The target is the immunity protein Imm1 from Actinoplanes, or possibly one domain of it. Its site consists mostly of strands, with neighbouring loops, and mixes methionines and aromatic rings with polar and charged side chains, many of them acidic.

The target sequence: MSSWHFAHESGPVTGEGAVTHLRERVAAGELETWLRHDDGRMLGVVTNGNRAMVMAMDEFGDPSRHAVDPDANGEESGYRLSNGQVDRYDNRDTIPLGTALDVVRELIDHGRWPAEVAWQDDRN

The starting binder, a nanobody of 113 residues: DVQLQASGGGSVQAGGSLRLSCVASQNISSAFTMGWYRQVPGSQRERVALIVAEWIEYAGSVEGRFTISRDNAKNSIYLQMNNLKPEDSAVYYCRASSWRSYWGQGTQVTVSS

Predicted starting complex, target first:
């Protein structure tokens, strides 16, 4: 099976391994994490510790989809990017962090978006 | 919303160089990907070069000849195009993206034999 890698590291990860490493990164204050697949696909996770923006990009780097929470209202801040900027996202465009970890696990291990997690098509 | 303005296109002989610039109307530091795309009439827009966080990827047809860069302080991205070929002729578009894409208006590049 093809494999996923954290963008800053060599070596493939499993879904469980990625979840563990993401938790470690968040605990260390590294809130923006990117994974790359050998075929060029990418997965981005930006968290504020409570919720996460989870986005997938195709093998050409074009937006594919991102997780949404259609019934969520309001917005949260604290989404610190690697360049130091702190973003604010509508809660509809994010999901709880625990759910984000499930998306990462399923996508890496099974190549699919979990059925119970809503998403928005970002393709043009 | 964010508006992107691409410039620097023009006509050049094969083997020549051009430098494209793309300036955003507001801060694009929060965009997760930035890139250059090109389109020949009647074809789909294709990716030329992409920056994702700190990684840079190129289409195979331009690797070694084109260089993408960004300058967050100036809200800009650039594409240095060297050793241009007639098949590089196209309208070039810049893009900044997170879960939404913001596209610049294109700039025409024409490479003569």
């Amino acid at each position: 099976m093809s494999s996923w890698h954290f963008a800053h590291e060599s070596g493939p990860v499993t879904g469980e391994g990625a979840v563990t490493h993401l938790r470690e990164r968040v605990a260390a204050g590294e809130l923006e994490t990117w994974l790359r697949h050998d075929d060029g696909r990418m997965l981005g996770v930006v968290t504020n510790g409570n919720r996460a923006m989870v986005m997938a990009m195709d093998e050409f780097g074009d937006p594919s989809r991102h997780a949404v929470d259609p019934d969520a209202n309001g917005e949260e801040s604290g989404y610190r990017l690697s360049n130091g900027q702190v973003d604010r996202y509508d809660n509809r465009d994010t999901i709880p962090l625990g759910t984000a970890l499930d998306v990462v696990r399923e996508l890496i291990d099974h190549g699919r978006w979990p059925a119970e997690v809503a998403w928005q098509d970002d393709r043009n | 919303d964010v508006q992107l303005q691409a410039s620097g296109g023009g006509s050049v002989q094969a083997g020549g160089s051009l430098r494209l610039s793309c300036v955003a109307s507001q801060n694009i530091s929060s965009a997760f990907t930035m890139g250059w795309y090109r389109q020949v009439p009647g074809s789909q827009r294709e990716r030329v070069a992409l920056i994702v966080a700190e990684w840079i990827e190129y289409a195979g047809s331009v690797e070694g000849r084109f260089t993408i860069s960004r300058d967050n302080a100036k809200n800009s991205i650039y594409l240095q195009m060297n050793n241009l070929k007639p098949e590089d002729s196209a309208v070039y578009y810049c893009r900044a993206s997170s879960w939404r894409s913001y596209w610049g208006q294109g700039t025409q590049v024409t490479v003569s034999s």

Numbering runs sequentially along each chain, with no antibody scheme. Residues belong to the binder unless marked as the target's. All structures and effects on binding here come from a prediction model, not a laboratory test. Each design mutates the running best, which begins as the starting nanobody.

True or false: phenylalanine in place of Leu50 and aspartate in place of Glu54, both in CDR2, change binding very little? False; predicted binding improves. Leu50 only grazes target Met42, whereas the broader ring rests against target Met42, Phe60 and Gly61. The shorter Asp54 turns a faint contact with target His8 into a hydrogen bond, and framework Arg47 gains a salt bridge to target Asp62. Either mutation could be responsible, and both carry forward.

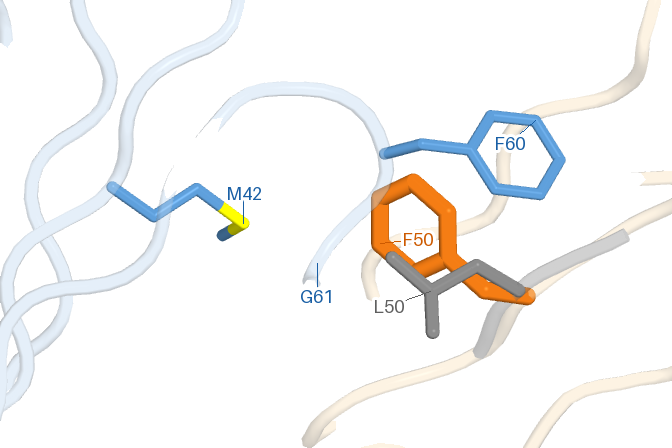
Phenylalanine (orange) in place of Leu50 (gray), with target Met42, Phe60 and Gly61 (blue). Here and below, any dashes link polar atoms that lie close in one sampled model; the text counts only contacts that most of the models share.

Would you call tyrosine in place of Trp55, in CDR2, a gain or a loss? Seemingly a gain, by the prediction. Both rings lie against target Ala7, Arg36 and Met42, so the local contacts don't explain it. Elsewhere, Arg47 gains a salt bridge to target Glu59 while Glu57 loses one to target Arg36. Tyr55 joins the running best.

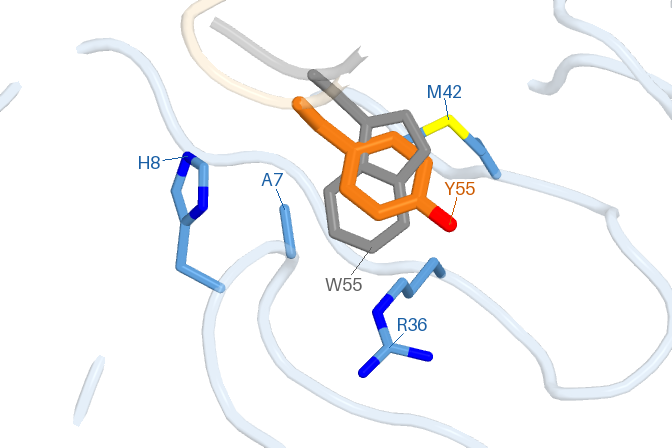
Tyrosine in place of Trp55, with target Ala7, His8, Arg36 and Met42.

Is valine in place of Tyr55, with glycine in place of CDR3's Arg95, an improvement? No, it's a large predicted step backward. Valine still meets target Arg36 and Met42 but no longer reaches Ala7. Glycine gives up the salt bridge to target Asp62, which also loses its hydrogen bond from framework Tyr37. Either loss could matter, and neither mutation stays.

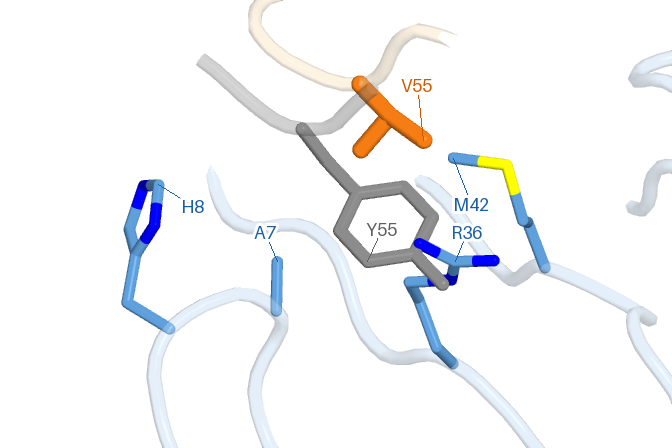
Valine in place of Tyr55, with target Ala7, His8, Arg36 and Met42.

True or false: alanine in place of CDR1's Thr33 and lysine in place of Arg95 make little difference? False; computed binding improves. Lysine keeps the positive charge and the salt bridge to target Asp62. Thr33 lies against target Gly61, while the smaller alanine meets target Met57, and neighbouring Phe32 settles onto target Met55. A closer fit of CDR1 against these methionines may help, though the mutations' effects can't be separated. Both enter the running best.

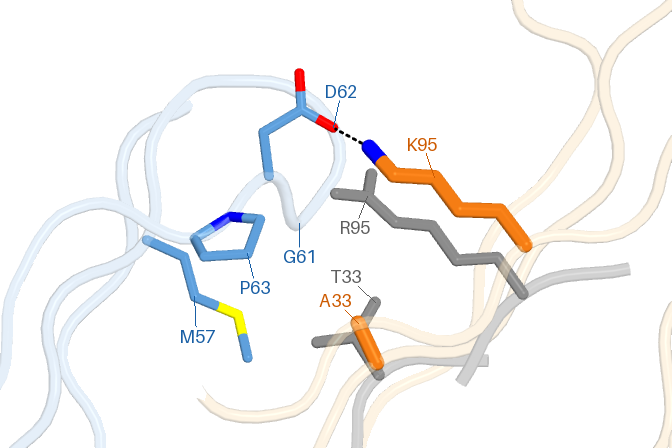
Lysine in place of Arg95 and alanine in place of Thr33, with target Met57, Gly61, Asp62 and Pro63.

Is glutamine in place of Tyr55, with glycine in place of CDR3's Ser98, a gain or a loss? Seemingly a heavy loss in the model. Glutamine stays by target Ala7 and hydrogen-bonds to target His8, but abandons the ring's contacts with target Arg36 and Met42. The new bond may be poor payment for that surface. Position 98 hardly touches the target either way, although glycine could loosen the loop. Both mutations are dropped.

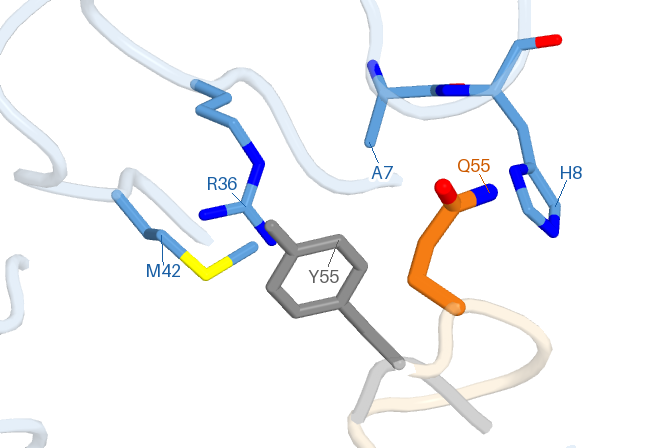
Glutamine in place of Tyr55, with target Ala7, His8, Arg36 and Met42.

Does valine in place of CDR2's Ala59, with asparagine in place of CDR3's Trp99, improve on the running best? No, predicted binding slips. Tryptophan spreads across target Met53, Met55, His66, Asp93 and Asp122, while the small, polar asparagine only brushes target Pro63 and Asp122. Position 59 makes no lasting contact in either form, so the missing ring is the likelier cause. The running best stands.

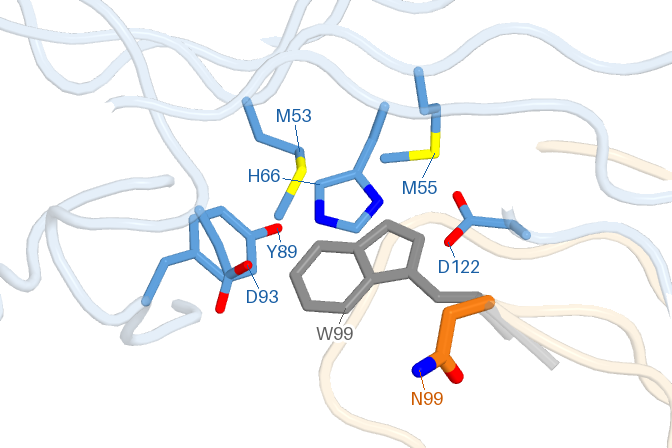
Asparagine in place of Trp99, with target Met53, Met55, His66, Tyr89, Asp93 and Asp122.

True or false: alanine in place of CDR1's Ser30 and phenylalanine in place of Trp99 leave binding much as it is? False; modelled binding deteriorates. Phenylalanine holds on to target Met53 and His66 but lets go of Met55, Asp93 and Asp122, suggesting that a single ring covers too little. Position 30 only skims the target before and after. Neither mutation is kept.

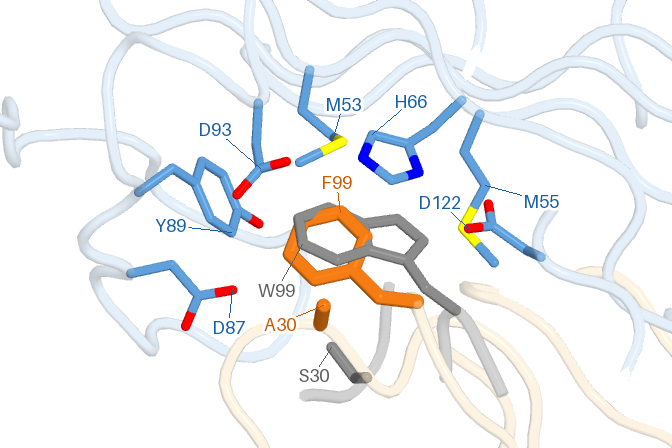
Phenylalanine in place of Trp99 and alanine in place of Ser30, with target Met53, Met55, His66, Asp87, Tyr89, Asp93 and Asp122.

What do you make of histidine in place of Tyr55 and lysine in place of Glu57, both in CDR2: gain or loss? A large loss, the prediction says. Lysine forms a salt bridge with target Glu59 and leans on target Phe60, where glutamate has no stable partner. But the pose shifts, histidine keeps none of tyrosine's contacts, and Val52 leaves target Trp34. An attractive charge pair evidently doesn't make up for the rearrangement, and the pair is discarded.

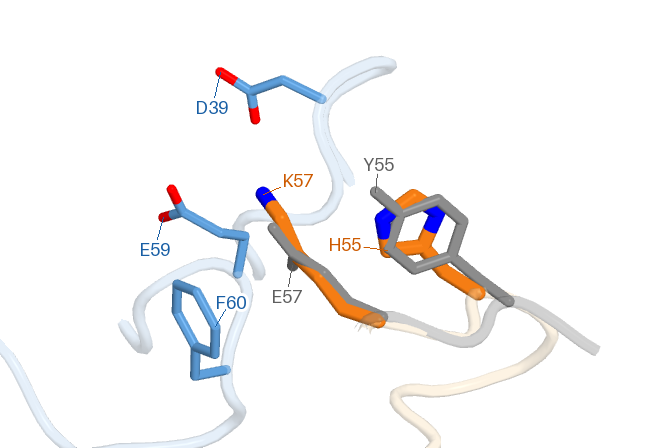
Histidine in place of Tyr55 and lysine in place of Glu57, with target Asp39, Glu59 and Phe60 and the old binder laid onto the new pose.

Is glutamate in place of CDR1's Ser29, with phenylalanine in place of CDR2's Val52, an improvement? No, computed binding falls sharply. Phenylalanine meets target Trp34 and Met42 just as valine does, but nearby Asp54 loses its close fit against target His8, perhaps because the ring crowds the loop. Glu29 also puts a negative charge near target Asp87, which could repel it. The running best is unchanged.

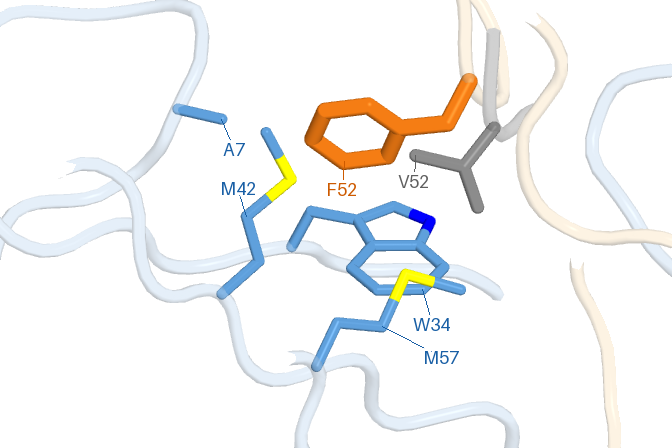
Phenylalanine in place of Val52, with target Ala7, Trp34, Met42 and Met57.

True or false: alanine in place of Val52 and threonine in place of Asp54 barely affect binding? False; predicted binding deteriorates badly. Alanine still reaches target Trp34 but falls short of Met42. Threonine keeps only a backbone hydrogen bond to target His8, without aspartate's snug contact. Both mutations thin CDR2's hold, so either may be to blame, and neither stays.

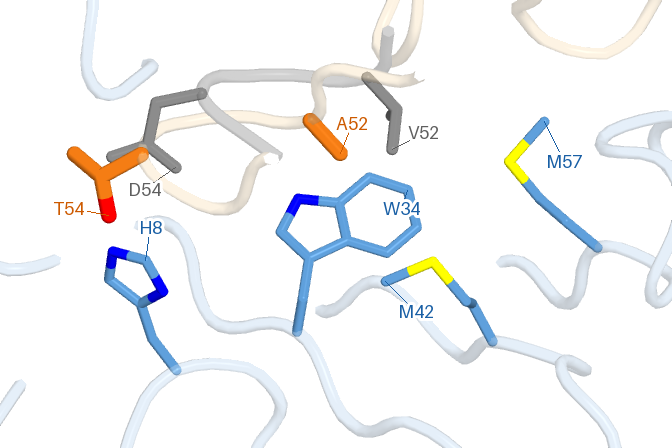
Alanine in place of Val52 and threonine in place of Asp54, with target His8, Trp34, Met42 and Met57.

Would methionine in place of CDR1's Asn27, with asparagine in place of Lys95, be a gain or a loss? Seemingly a steep loss, as modelled. Methionine makes firmer contact with target Gln85, but the short, neutral Asn95 cannot form the salt bridge to target Asp62, and Phe32 comes off target Met55. Together with the earlier glycine design, this suggests that position 95 needs a positive charge. Both mutations are set aside.

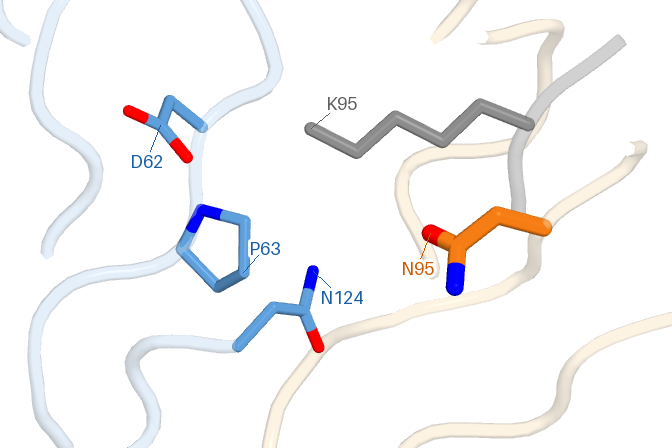
Asparagine in place of Lys95, with target Asp62, Pro63 and Asn124.

Is arginine in place of Lys95, with phenylalanine in place of Trp99, better than the running best? No, it's a predicted step backward. Arginine preserves the salt bridge to target Asp62, while phenylalanine again retains only target Met53 and His66. The smaller ring looks the likelier cause, and the running best holds.

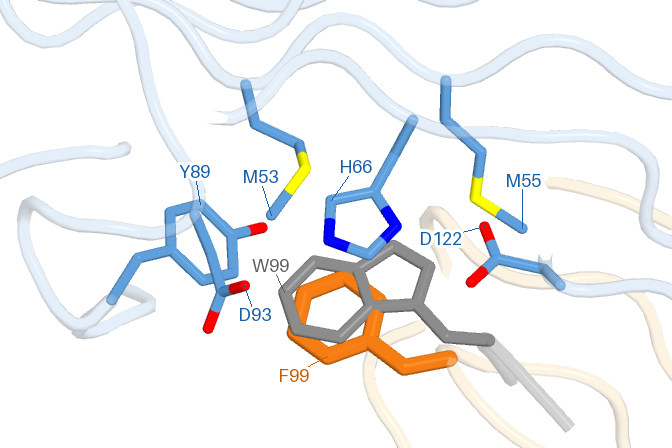
Phenylalanine in place of Trp99, with target Met53, Met55, His66, Tyr89, Asp93 and Asp122.

True or false: leucine in place of Phe50 and glycine in place of Trp99 change binding very little? False; computed binding deteriorates greatly. Leucine barely reaches target Met42 and loses Gly61, while glycine vacates the patch around target Met53, Met55 and His66. Stripping aromatic surface from two loops at once probably explains the size of the fall. Neither mutation carries forward.

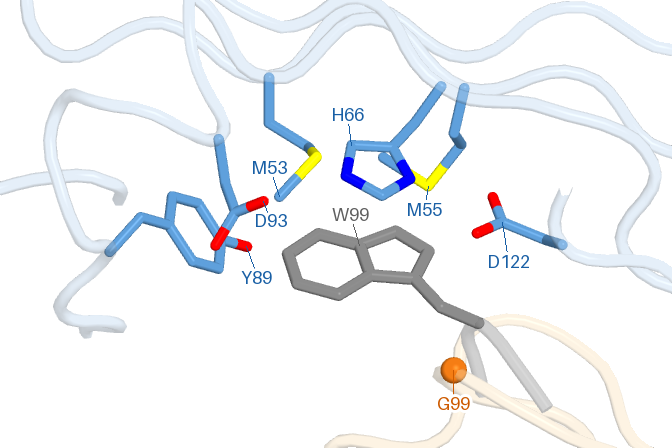
Glycine in place of Trp99, with target Met53, Met55, His66, Tyr89, Asp93 and Asp122.

In your view, is tyrosine in place of Phe50, with phenylalanine in place of CDR3's Ser101, a gain or a loss? Seemingly a large loss in predicted binding. Tyrosine adds just a hydroxyl, yet loses the close contact with target Met42 and Gly61, perhaps because that polar tip fits poorly there. Phe101 gains contact with target Pro63 and Asn124, but Trp99 leaves target Asp93, so the new bulk may cost something too. Both are dropped.

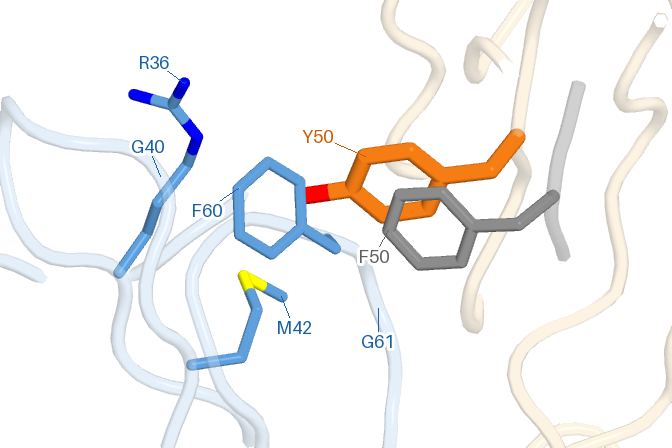
Tyrosine in place of Phe50, with target Arg36, Gly40, Met42, Phe60 and Gly61.

Is tyrosine in place of Ser29, with leucine in place of Trp99, an improvement? No, the prediction puts it on par. Leucine keeps only target Met53 and His66, while Tyr29 lies against target Gln85 and makes a backbone hydrogen bond to it, where serine hardly touches. A gain in CDR1 may offset a loss in CDR3, though neither mutation is tested alone. The running best stays.

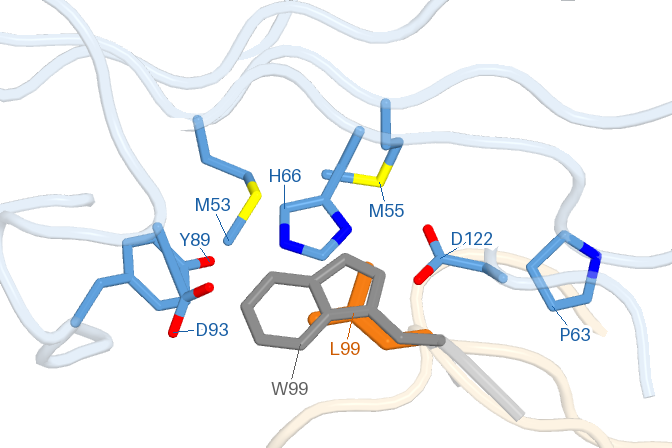
Leucine in place of Trp99, with target Met53, Met55, Pro63, His66, Tyr89, Asp93 and Asp122.

True or false: phenylalanine in place of Trp99, by itself, makes little difference? False; modelled binding deteriorates. The ring keeps target Met53, His66 and Asp93 but loses Met55 and Asp122. With no second mutation involved, the setback belongs to this position, and tryptophan's broader surface is the probable advantage. Trp99 remains.

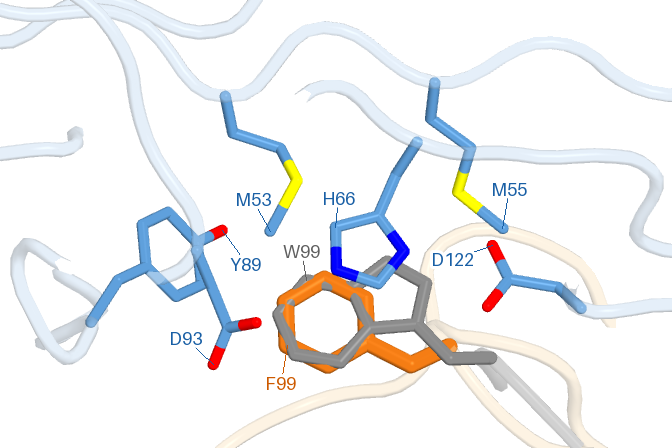
Phenylalanine in place of Trp99, with target Met53, Met55, His66, Tyr89, Asp93 and Asp122.

Is serine in place of CDR2's Ala53, with asparagine in place of CDR3's Ser97, a gain or a loss? Seemingly a gain, as computed. Both original residues only skim the target. Serine's hydroxyl now hydrogen-bonds to target Glu32 and Ser82, and the residue nestles against target Trp34. The longer asparagine reaches the backbone of target Gly61 with a hydrogen bond and rests on Pro63. Each seems to find polar partners without much added bulk, and they enter the running best with shared credit.

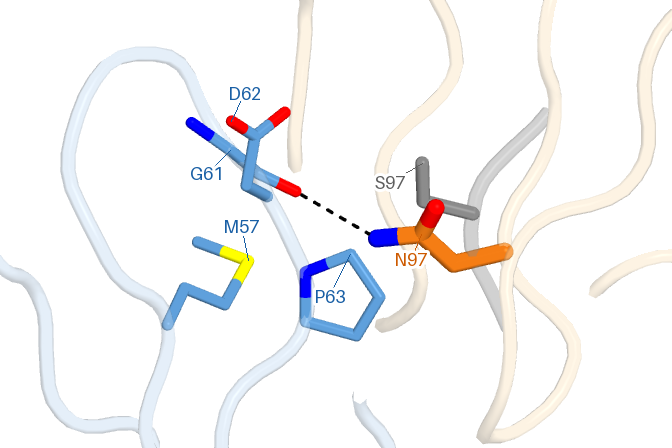
Asparagine in place of Ser97, with target Met57, Gly61, Asp62 and Pro63.

Does threonine in place of both Ser29 and Ala31, in CDR1, bring an improvement? No, it's a long step backward in the model. In the current running best, Ser29 hydrogen-bonds to target Asp87 and Ala31 sits against target Leu81. Both interactions disappear, as does Ser30's hydrogen bond to target Asn83. Branched side chains may be awkward for this stretch of loop, and neither is kept.

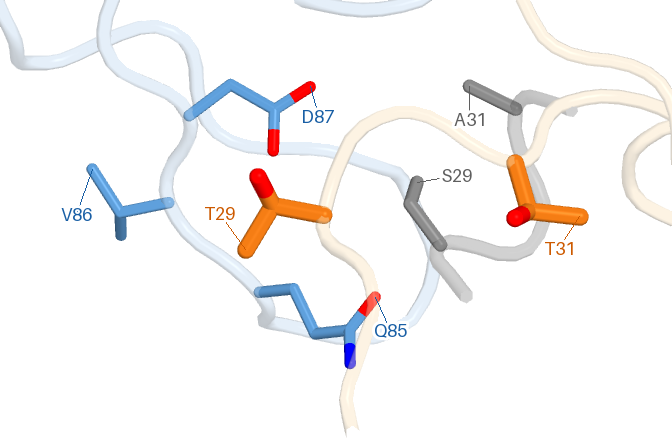
Threonine in place of Ala31 and Ser29, with target Gln85, Val86 and Asp87 and the old binder laid onto the new pose.

True or false: glutamate in place of Asp54 and phenylalanine in place of Trp99 leave binding about the same? False; predicted binding deteriorates. The longer glutamate loses the hydrogen bond to target His8. Phenylalanine this time keeps tryptophan's partners, target Met53, Met55, His66 and Asp93, but it has already proved a setback alone, so the lost bond can't take all the blame. Both mutations are dropped.

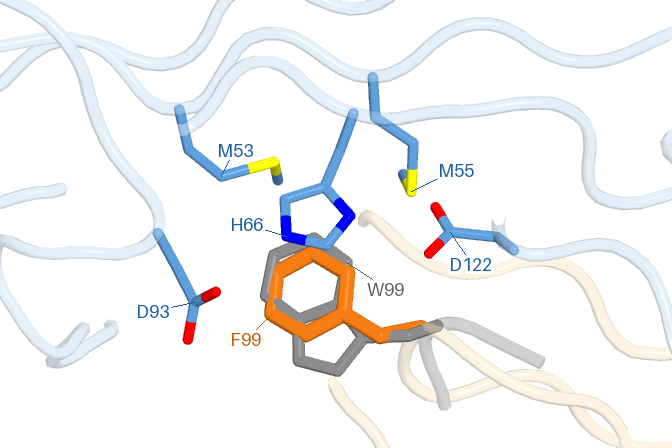
Phenylalanine in place of Trp99, with target Met53, Met55, His66, Asp93 and Asp122.

The overall best is the design that introduces Ser53 and Asn97, and it also carries Ala33, Phe50, Asp54, Tyr55 and Lys95. It is predicted to bind far better than the starting nanobody, with a confidently modelled interface.

Its sequence: DVQLQASGGGSVQAGGSLRLSCVASQNISSAFAMGWYRQVPGSQRERVAFIVSDYIEYAGSVEGRFTISRDNAKNSIYLQMNNLKPEDSAVYYCKANSWRSYWGQGTQVTVSS

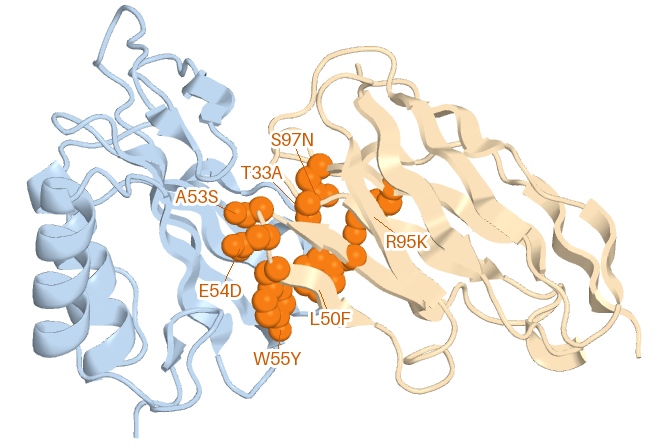
The whole final complex, with the target pale blue, the binder pale orange and side chains that differ from the start as orange spheres.

So what does Imm1 want? The predictions favor nonpolar and aromatic cover for its methionines and their neighbours. That means phenylalanine at 50 against target Met42, Phe60 and Gly61, valine at 52 against target Trp34 and Met42, tyrosine at 55 against target Arg36 and Met42, and tryptophan at 99 across target Met53, Met55 and His66. The preferences at 55 and 99 rest partly on single mutations, while the others are inferred from pairs.

Around these, the predictions favor positive charge facing target Glu59 and Asp62, supplied by Arg47 and Lys95, and compact hydrogen-bonding side chains: Ser53 for target Glu32 and Ser82, Asp54 for target His8, and Asn97 for the backbone of target Gly61. In CDR1, Phe32 covers target Met55, while small residues at 29 to 31 fit along target Leu81, Asn83 and Asp87.

The computed results warn against removing the charge at 95, replacing Tyr55 with something smaller, resizing Val52, swapping Phe50 for leucine or tyrosine, and putting threonines at both 29 and 31. Shrinking Trp99 at best breaks even, and only alongside tyrosine at 29. A new hydrogen bond or salt bridge is most promising when the existing packing survives it.